# Designing a minibinder against an MmgE/PrpD family protein

The target is an MmgE/PrpD family protein from a Deltaproteobacteria bacterium.

Target sequence: MPDVLHVPPHTEGLTEDQVGDIGLMGLCAFAAGDNVMTGLCARALNPNITTSQRDWARVMLLAALDHLRSSPPPAPTITAKITARGPRSTVPNNAGAVDATVYVDGRHVGDCTLLPRQYDGRLDVWGELDHWADDSLRTALDAGTLSADDVVEAVIAADR

Starting binder: MAEEFEAFFGAEDLSEEEVAERFRRYRRFFRRLARRPGPPEIAEFLEEELREFFREFGFDPEDFDYFFRQYLRALERF

Predicted starting complex, target first:
């Protein structure tokens, strides 16, 4: 990568971090088919609209990002231990499958299996834990006392 | 123009809280993407989506490397 990048003039007034935050949110909304949010994020960075339209979008998005910064991640420590992989797992015909036990603050809350998936260059990262969680773990997820994303992250970290 | 205008149409009616709620949903998605050890295709996926985004909204291709770098840095923060 070159050491010096061309800085687009229409991003003046935003820090590099703000450009990245707005842009990544817009890109994720784009991939999700959320046209309203995609348009809002694109408007904040779009060279082909008025300065007034860009500034309005930027004010709204930066305020929303401040709200995100004030919403701390879950406080509990979630850890996992891998108990089986691939042919030895609950899904032996998937070489990437892993079985794991899940702990919250050191207390076993349930078990799960994660399956890696790749489609034609797009990631499908939603919904798999609900399918492969045991009843105990599923109960905690349904009650909202445990986040599925945090469980998946803990299993991925343990599998390294 | 009409496609671009349609994409912006609902945004003026959103409150800060409605935008923040959508970002909380996407932050959860970003955290899984950013922390999940994935095949090399994750970077290719993001790059391909960004090129499609640039075409859709008429962004200047000369700006691509700047935006892509900022997005990769943001991915590490979320």
């Amino acid at each position: 990568m070159p050491d010096v990048l061309h800085v687009p003039p229409h991003t003046e007034g935003l820090t590099e971090d703000q450009v990245g935050d707005i842009g990544l949110m817009g890109l994720c909304a784009f991939a999700a088919g959320d046209n309203v949010m995609t348009g809002l994020c694109a408007r904040a960075l779009n060279p082909n609209i008025t300065t007034s339209q860009r500034d309005w979008a930027r004010v709204m998005l930066l305020a929303a990002l401040d709200h995100l910064r004030s919403s701390p991640p879950p406080a509990p420590t979630i850890t996992a231990k891998i108990t089986a992989r691939g042919p030895r797992s609950t899904v032996p015909n998937n070489a990437g499958a892993v079985d794991a036990t899940v702990y919250v603050d050191g207390r076993h809350v349930g078990d799960c299996t994660l399956l890696p998936r790749q489609y034609d260059g797009r990631l499908d990262v939603w919904g798999e834990l609900d399918h492969w969680a045991d009843d105990s773990l599923r109960t905690a997820l349904d009650a909202g006392t445990l986040s599925a994303d945090d469980v998946v992250e803990a299993v991925i970290a343990a599998d390294r | 123009m009409a496609e671009e205008f349609e994409a912006f149409f609902g945004a003026e009616d959103l409150s800060e809280e409605e935008v923040a709620e959508r970002f909380r949903r996407y932050r959860r998605f970003f955290r899984r993407l950013a922390r999940r050890p994935g095949p090399p295709e994750i970077a290719e996926f993001l790059e391909e989506e960004l090129r499609e985004f640039f075409r859709e909204f008429g962004f200047d291709p000369e700006d691509f490397d700047y935006f892509f770098r900022q997005y990769l840095r943001a991915l590490e923060r979320f």

All structures and effects on binding described here are computed predictions, not measurements.

## E16I, Y66F and Y71M

Are the binder substitutions E16I, Y66F and Y71M predicted to weaken the interaction? No, the modelled interaction tightens, and this variant becomes the parent sequence for further substitutions.

In helix 2, I16 keeps the glutamate's contacts with target M60 and A63 and adds A64 and H67. In helix 4, F66 still meets target V7 and P8, while M71 retains G23, L24 and L27 but loses G20. Removing polar groups plausibly suits these largely nonpolar surfaces, though no single substitution can be credited.

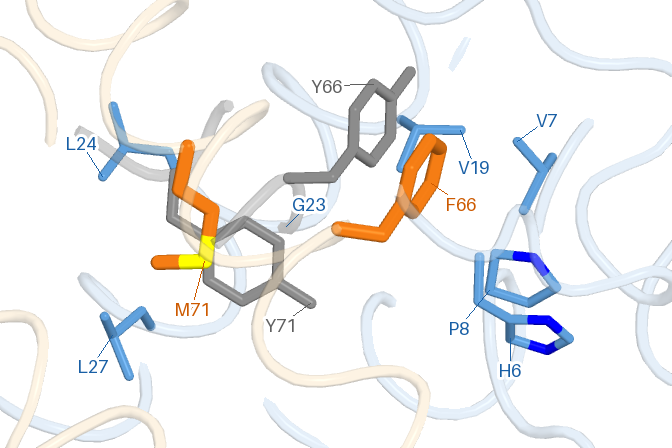
Y66F and Y71M near target V7, P8, G23, L24 and L27, with old side chains gray, new ones orange and target residues blue. Here and below, any dashes link polar atoms that lie close in one sampled model; only those that persist from model to model count as bonds in the text.

## V19W, R32I and R77Y

Is the target expected to be bound less tightly after V19W, R32I and R77Y? Yes, far less tightly, and the variant has no reliable docking position.

In the parent sequence, helix 2 places V19 against target M37, M60 and A64, and R32 against I156. R77, in helix 4, forms salt bridges with target D17 and D21. Tryptophan may crowd the valine's site, and tyrosine cannot pair charges, but the cause remains uncertain.

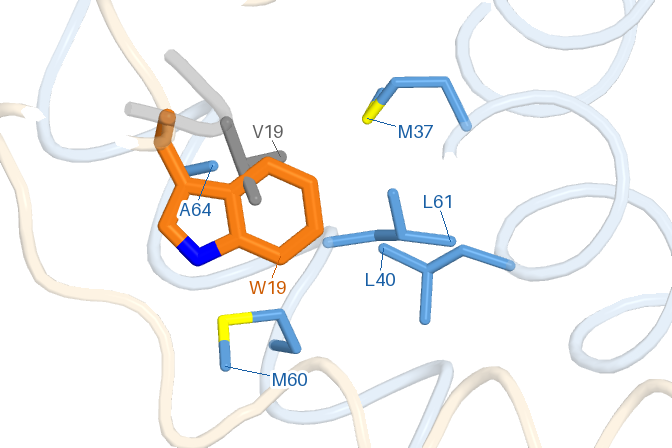
V19W laid onto the earlier pose, near target M37, L40, M60 and A64.

## Y26N

Is the Y26N variant a stronger binder in the model? Yes, stronger, and it becomes the parent sequence.

This helix 2 asparagine gives up target M37 but keeps the tyrosine's contacts with C28, A29 and A32 and a hydrogen bond to D34. Binder F29 and F30 both gain target A31, suggesting that the shorter side chain lets the helix settle closer.

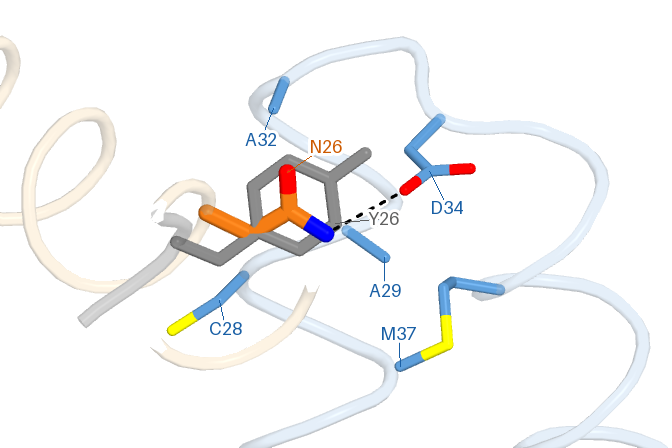
Y26N near target C28, A29, A32 and D34, with the old binder laid onto the new pose.

## E52F and F53N

Does the E52F/F53N variant bind less well than the parent sequence in the prediction? Yes, far less well, so it is dropped.

Both helix 3 positions originally touch target F30. F52 finds no lasting contact, N53 loses the phenylalanine's reach to target L27 and A42, and the binder shifts. A small amide is probably a poor substitute for a ring on this hydrophobic patch.

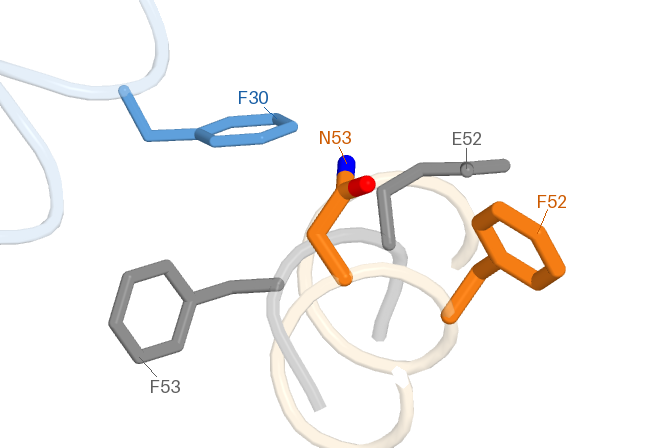
E52F and F53N near target F30, with the old binder laid onto the new pose.

## F53I and R77Y

Do F53I and R77Y weaken the predicted interaction? Yes, they weaken it, and the parent sequence stays.

I53 is hydrophobic but, like N53, touches only target F30, which suggests that reach matters here too. Y77 loses the salt bridges to target D17 and D21 and the hydrogen bond to the D17 backbone. Either loss could contribute.

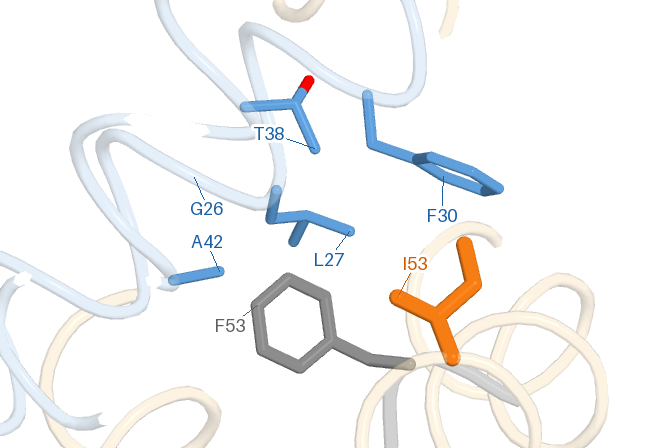
F53I near target L27, F30 and A42.

## E49N

Is the target expected to be bound less tightly after E49N? No, about equally tightly, and E49 is retained.

Glutamate and asparagine both rest against target L27 from helix 3, so this contact apparently does not need a negative charge.

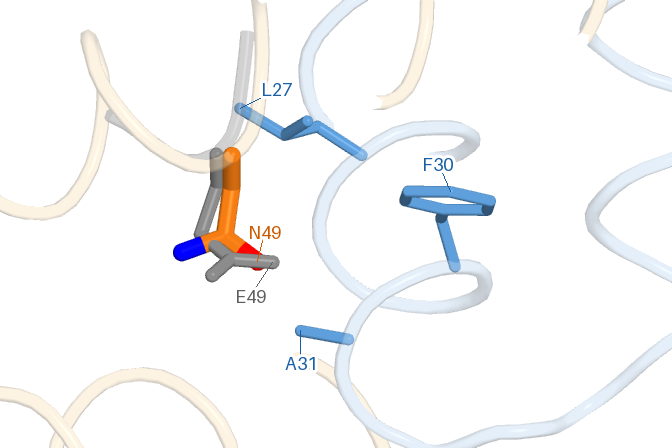
E49N near target L27, F30 and A31.

## A20Q and F67T

Is the A20Q/F67T variant predicted to be a stronger binder? No, it is a much weaker one and is discarded.

In helix 2, Q20 trades the alanine's contact with target L68 for A64 and H67. In helix 4, F67 lies against target P8, T11 and L45, whereas T67 only grazes P9. The binder moves, perhaps because threonine cannot fill the space the ring leaves.

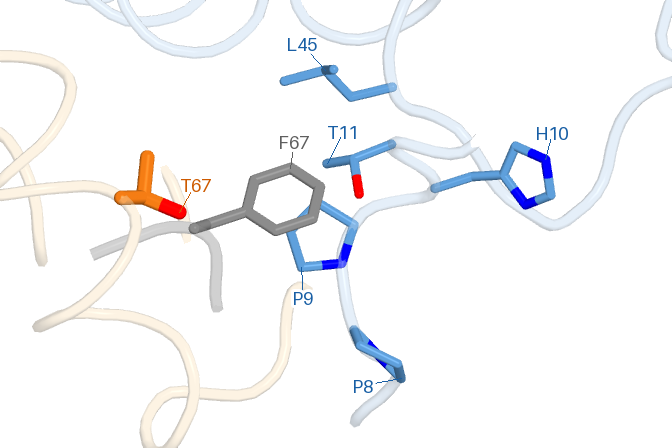
F67T near target P8, P9, T11 and L45.

## E62S

Is the E62S variant modelled to bind less well than the parent sequence? No, about as well, though it is not adopted.

The helix 4 glutamate leans on target H6, which serine hardly reaches. That contact seems to contribute little.

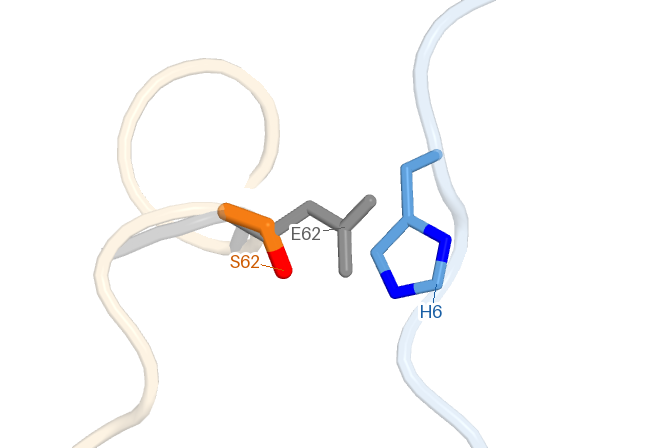
E62S near target H6, with the old binder laid onto the new pose.

## A20Y, R22Q and E62D

Do A20Y, R22Q and E62D weaken the computed interaction? Yes, greatly, and the parent sequence stands.

Y20 still touches target L68, and D62 only brushes H6, much as the tolerated serine does. In helix 2, R22 forms a salt bridge with target D34 and lies against M37, but neutral Q22 scarcely meets either. The lost charge pair is a likely cause, although tyrosine's bulk may also matter.

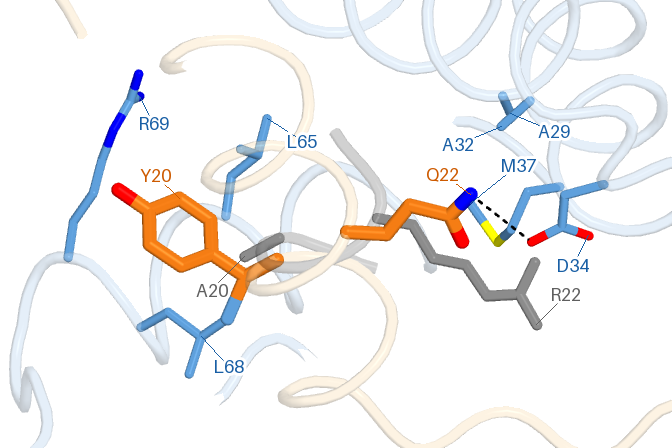
A20Y and R22Q near target D34, M37, L65 and L68.

## F5H and F67G

Is the target predicted to be held less tightly after F5H and F67G? Yes, less tightly, so neither is kept.

Position 5, in helix 1, has no persistent target contact with either side chain. G67 loses target P8, T11 and L45, and the binder shifts. Glycine also tends to destabilize helices, making F67G the likelier cause.

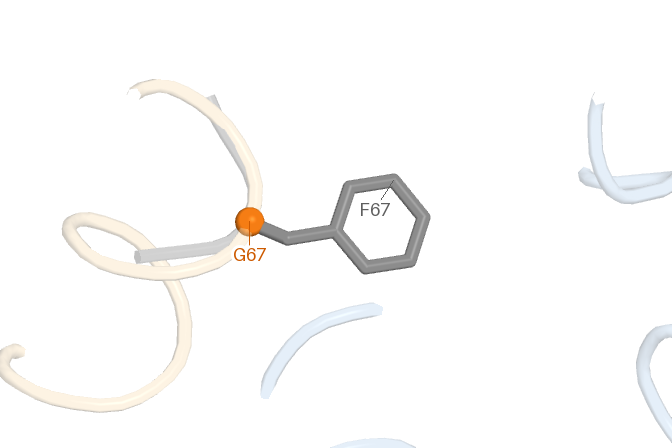
F67G with the old binder laid onto the new pose and no target residue close enough to draw.

## R22I

Is the R22I variant a stronger binder in the model? No, it is far weaker, with no dependable placement on the target, so R22 stays.

Isoleucine could in principle preserve the nonpolar contact with target M37, but not the salt bridge to D34. Together with the R22Q variant, this lone substitution suggests that position 22 needs a long, positively charged side chain.

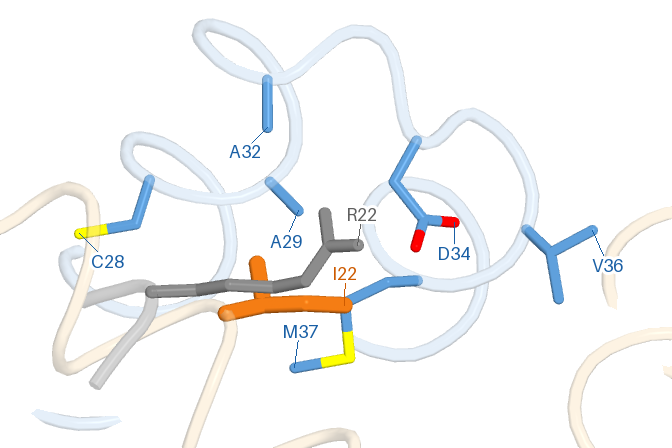
R22I near target D34, V36 and M37.

## F8D and D60P

Is the F8D/D60P variant expected to bind less well than the parent sequence? No, it is predicted to bind better and becomes the new parent sequence.

In helix 1, F8 only skims target R43, and D8 only skims V36. In the loop before helix 4, D60 has no stable target contact, whereas P60 rests on P47. The binder shifts, and its F9 gains target R43. Proline may stiffen the loop helpfully, but the two effects cannot be separated.

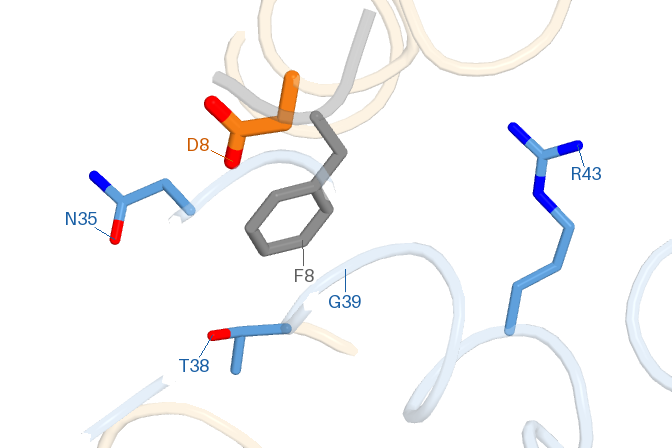
F8D near target N35, T38, G39 and R43.

## F59L and F78V

Do F59L and F78V weaken the modelled interaction? Yes, severely, and both are rejected.

Binder loop residue F59 spans target L45, N46 and P47, while leucine reaches only N46. At the binder's C-terminus, V78 loses the phenylalanine's contact with target L24. Both smaller side chains probably leave nonpolar surface uncovered.

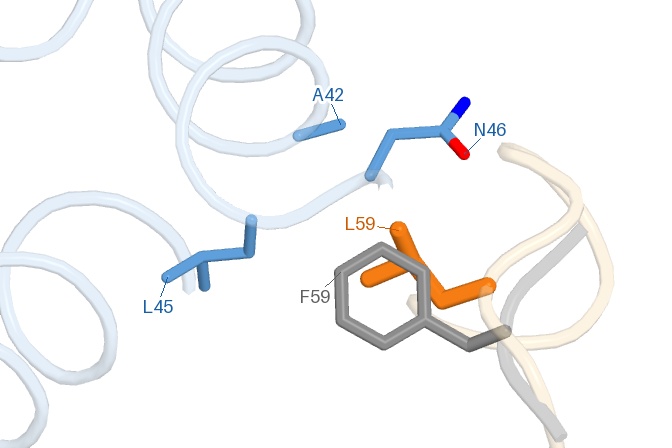
F59L near target A42, L45 and N46, with the old binder laid onto the new pose.

## F59L and Q70L

Is the target expected to be bound less tightly after F59L and Q70L? Yes, far less tightly, leaving the parent sequence unchanged.

In helix 4, L70 keeps the glutamine's contact with target V19. L59, however, now has no consistent contact, and the binder moves. Two variants sharing F59L point to a need for the ring, though neither tests it alone.

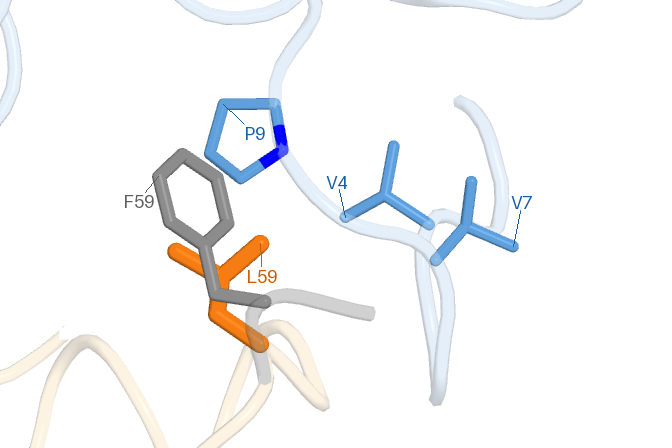
F59L near target V4, V7 and P9, with the old binder laid onto the new pose.

## N26S and R32K

Is the N26S/R32K variant a stronger predicted binder? No, it is weaker and is set aside.

S26 keeps only target C28, losing A29, A32 and the hydrogen bond to D34. Further along helix 2, K32 loses just a faint contact with target L141. Although shortening tyrosine to asparagine helps in the model, serine may be too short to reach D34.

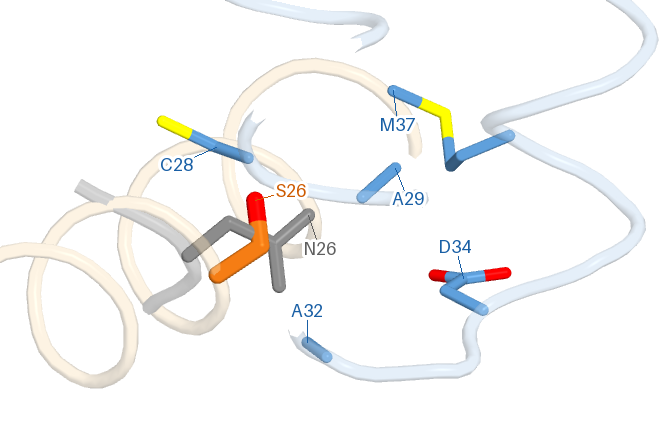
N26S near target C28, A29, A32 and D34.

## F29K, I42M and D63L

Does the F29K/I42M/D63L variant bind less well than the parent sequence in the model? Yes, far less well, so it is dropped.

K29, in helix 2, keeps target A32 but loses A31. Position 42, in helix 3, has no regular target contact either way. In helix 4, D63 hydrogen-bonds to target H6 and touches P8 and H10, whereas L63 meets A42, L45 and N46 as the binder shifts. The lost hydrogen bond and a charge placed on a nonpolar patch could both contribute.

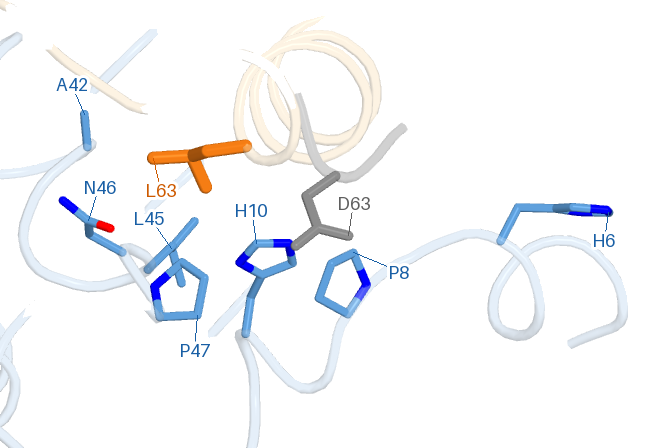
D63L near target H6, P8, H10, A42, L45 and N46.

## A20N and F54Y

Are A20N and F54Y predicted to weaken the interaction? Yes, sharply, and neither is carried forward.

A20 nestles against target A64, H67 and L68. N20 hydrogen-bonds to the A64 backbone but loses the other two. In helix 3, Y54 loses the phenylalanine's contact with target A42. Added size and polarity may disturb both sites.

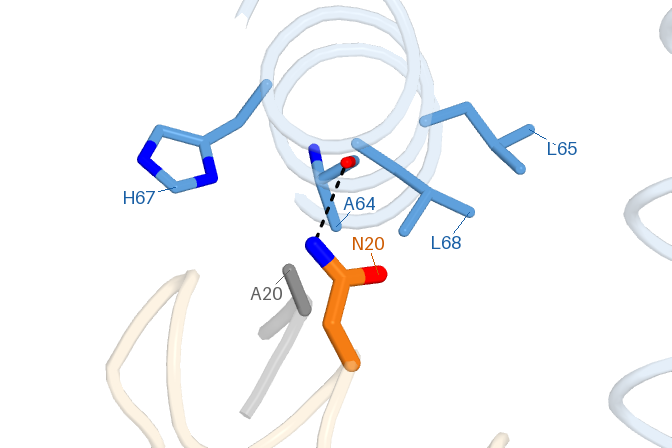
A20N near target A64, H67 and L68.

## G10A, E12D and F30L

Is the target modelled as less tightly bound after G10A, E12D and F30L? Yes, less tightly, and the parent sequence remains.

The two loop substitutions change little locally: A10 still brushes target V36, and D12 keeps the salt bridge to R43 and the contact with W56. In helix 2, L30 retains target C28 but loses L27 and A31, so the missing ring is the likeliest explanation.

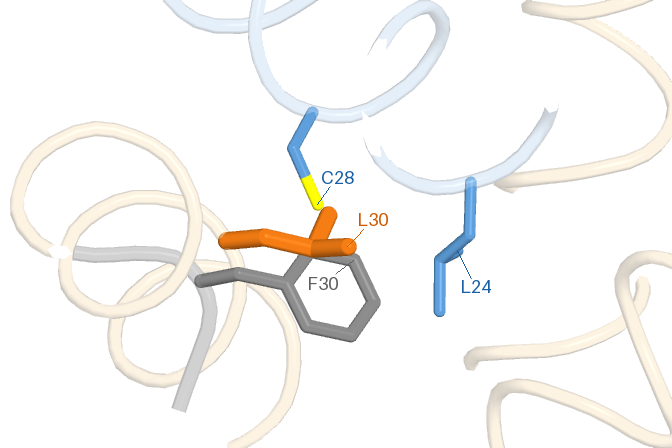
F30L near target L24 and C28, with the old binder laid onto the new pose.

## L46I and F78V

Is the L46I/F78V variant computed to be a stronger binder? No, it is much weaker and is not kept.

In helix 3, I46 touches target F30 instead of the leucine's partner A31. V78 scarcely reaches target L24, and the binder shifts. Isoleucine's branching near the backbone may alter the fit, while F78V again thins the cover over L24.

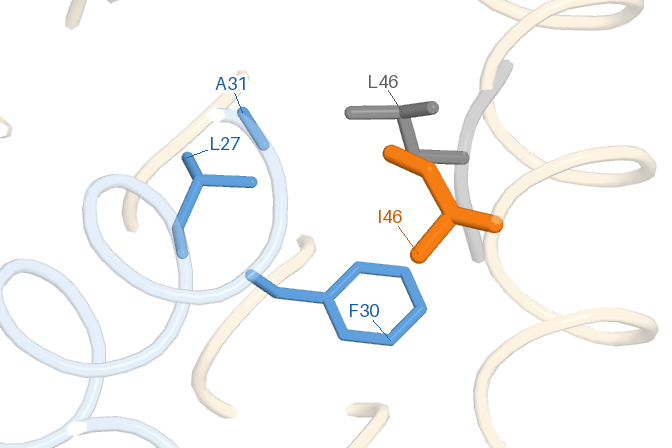
L46I near target L27, F30 and A31.

## What the predictions favor

The best design carries F8D, E16I, Y26N, D60P, Y66F and Y71M. It is predicted to bind far better than the starting binder, with a confidently modelled interface.

Final binder: MAEEFEADFGAEDLSIEEVAERFRRNRRFFRRLARRPGPPEIAEFLEEELREFFREFGFPPEDFDFFFRQMLRALERF

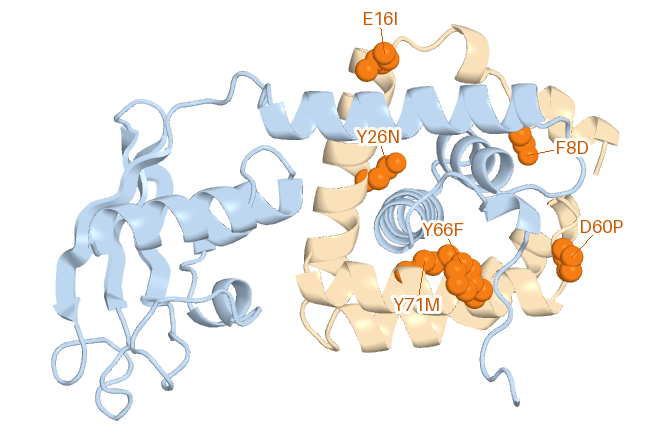
The final complex, with the target pale blue, the binder pale orange and side chains that differ from the start as orange spheres.

The predictions favor broad hydrophobic coverage. Binder F30 and F53 cover the target helix bearing L27, A31 and F30, binder F59 covers target L45 to P47, F67 meets V19, G23 and L45, and F78 covers L24. Every variant that shrinks one of these rings fares worse, though always alongside other substitutions. Nonpolar I16, F66 and M71 appear to suit their sites, as does P60 against target P47.

Polar partners sit around this surface. The clearest preferences are for binder R22 and the mid-sized N26, both engaging target D34. Grouped substitutions also support keeping R77 for target D17 and D21, and D63 for target H6. Binder positions 49 and 62 tolerate the small polar replacements tried alone.

The predictions argue against removing the charge at binder position 22 and, more tentatively, against enlarging A20 or V19, shortening N26, or trading the interface phenylalanines for smaller side chains.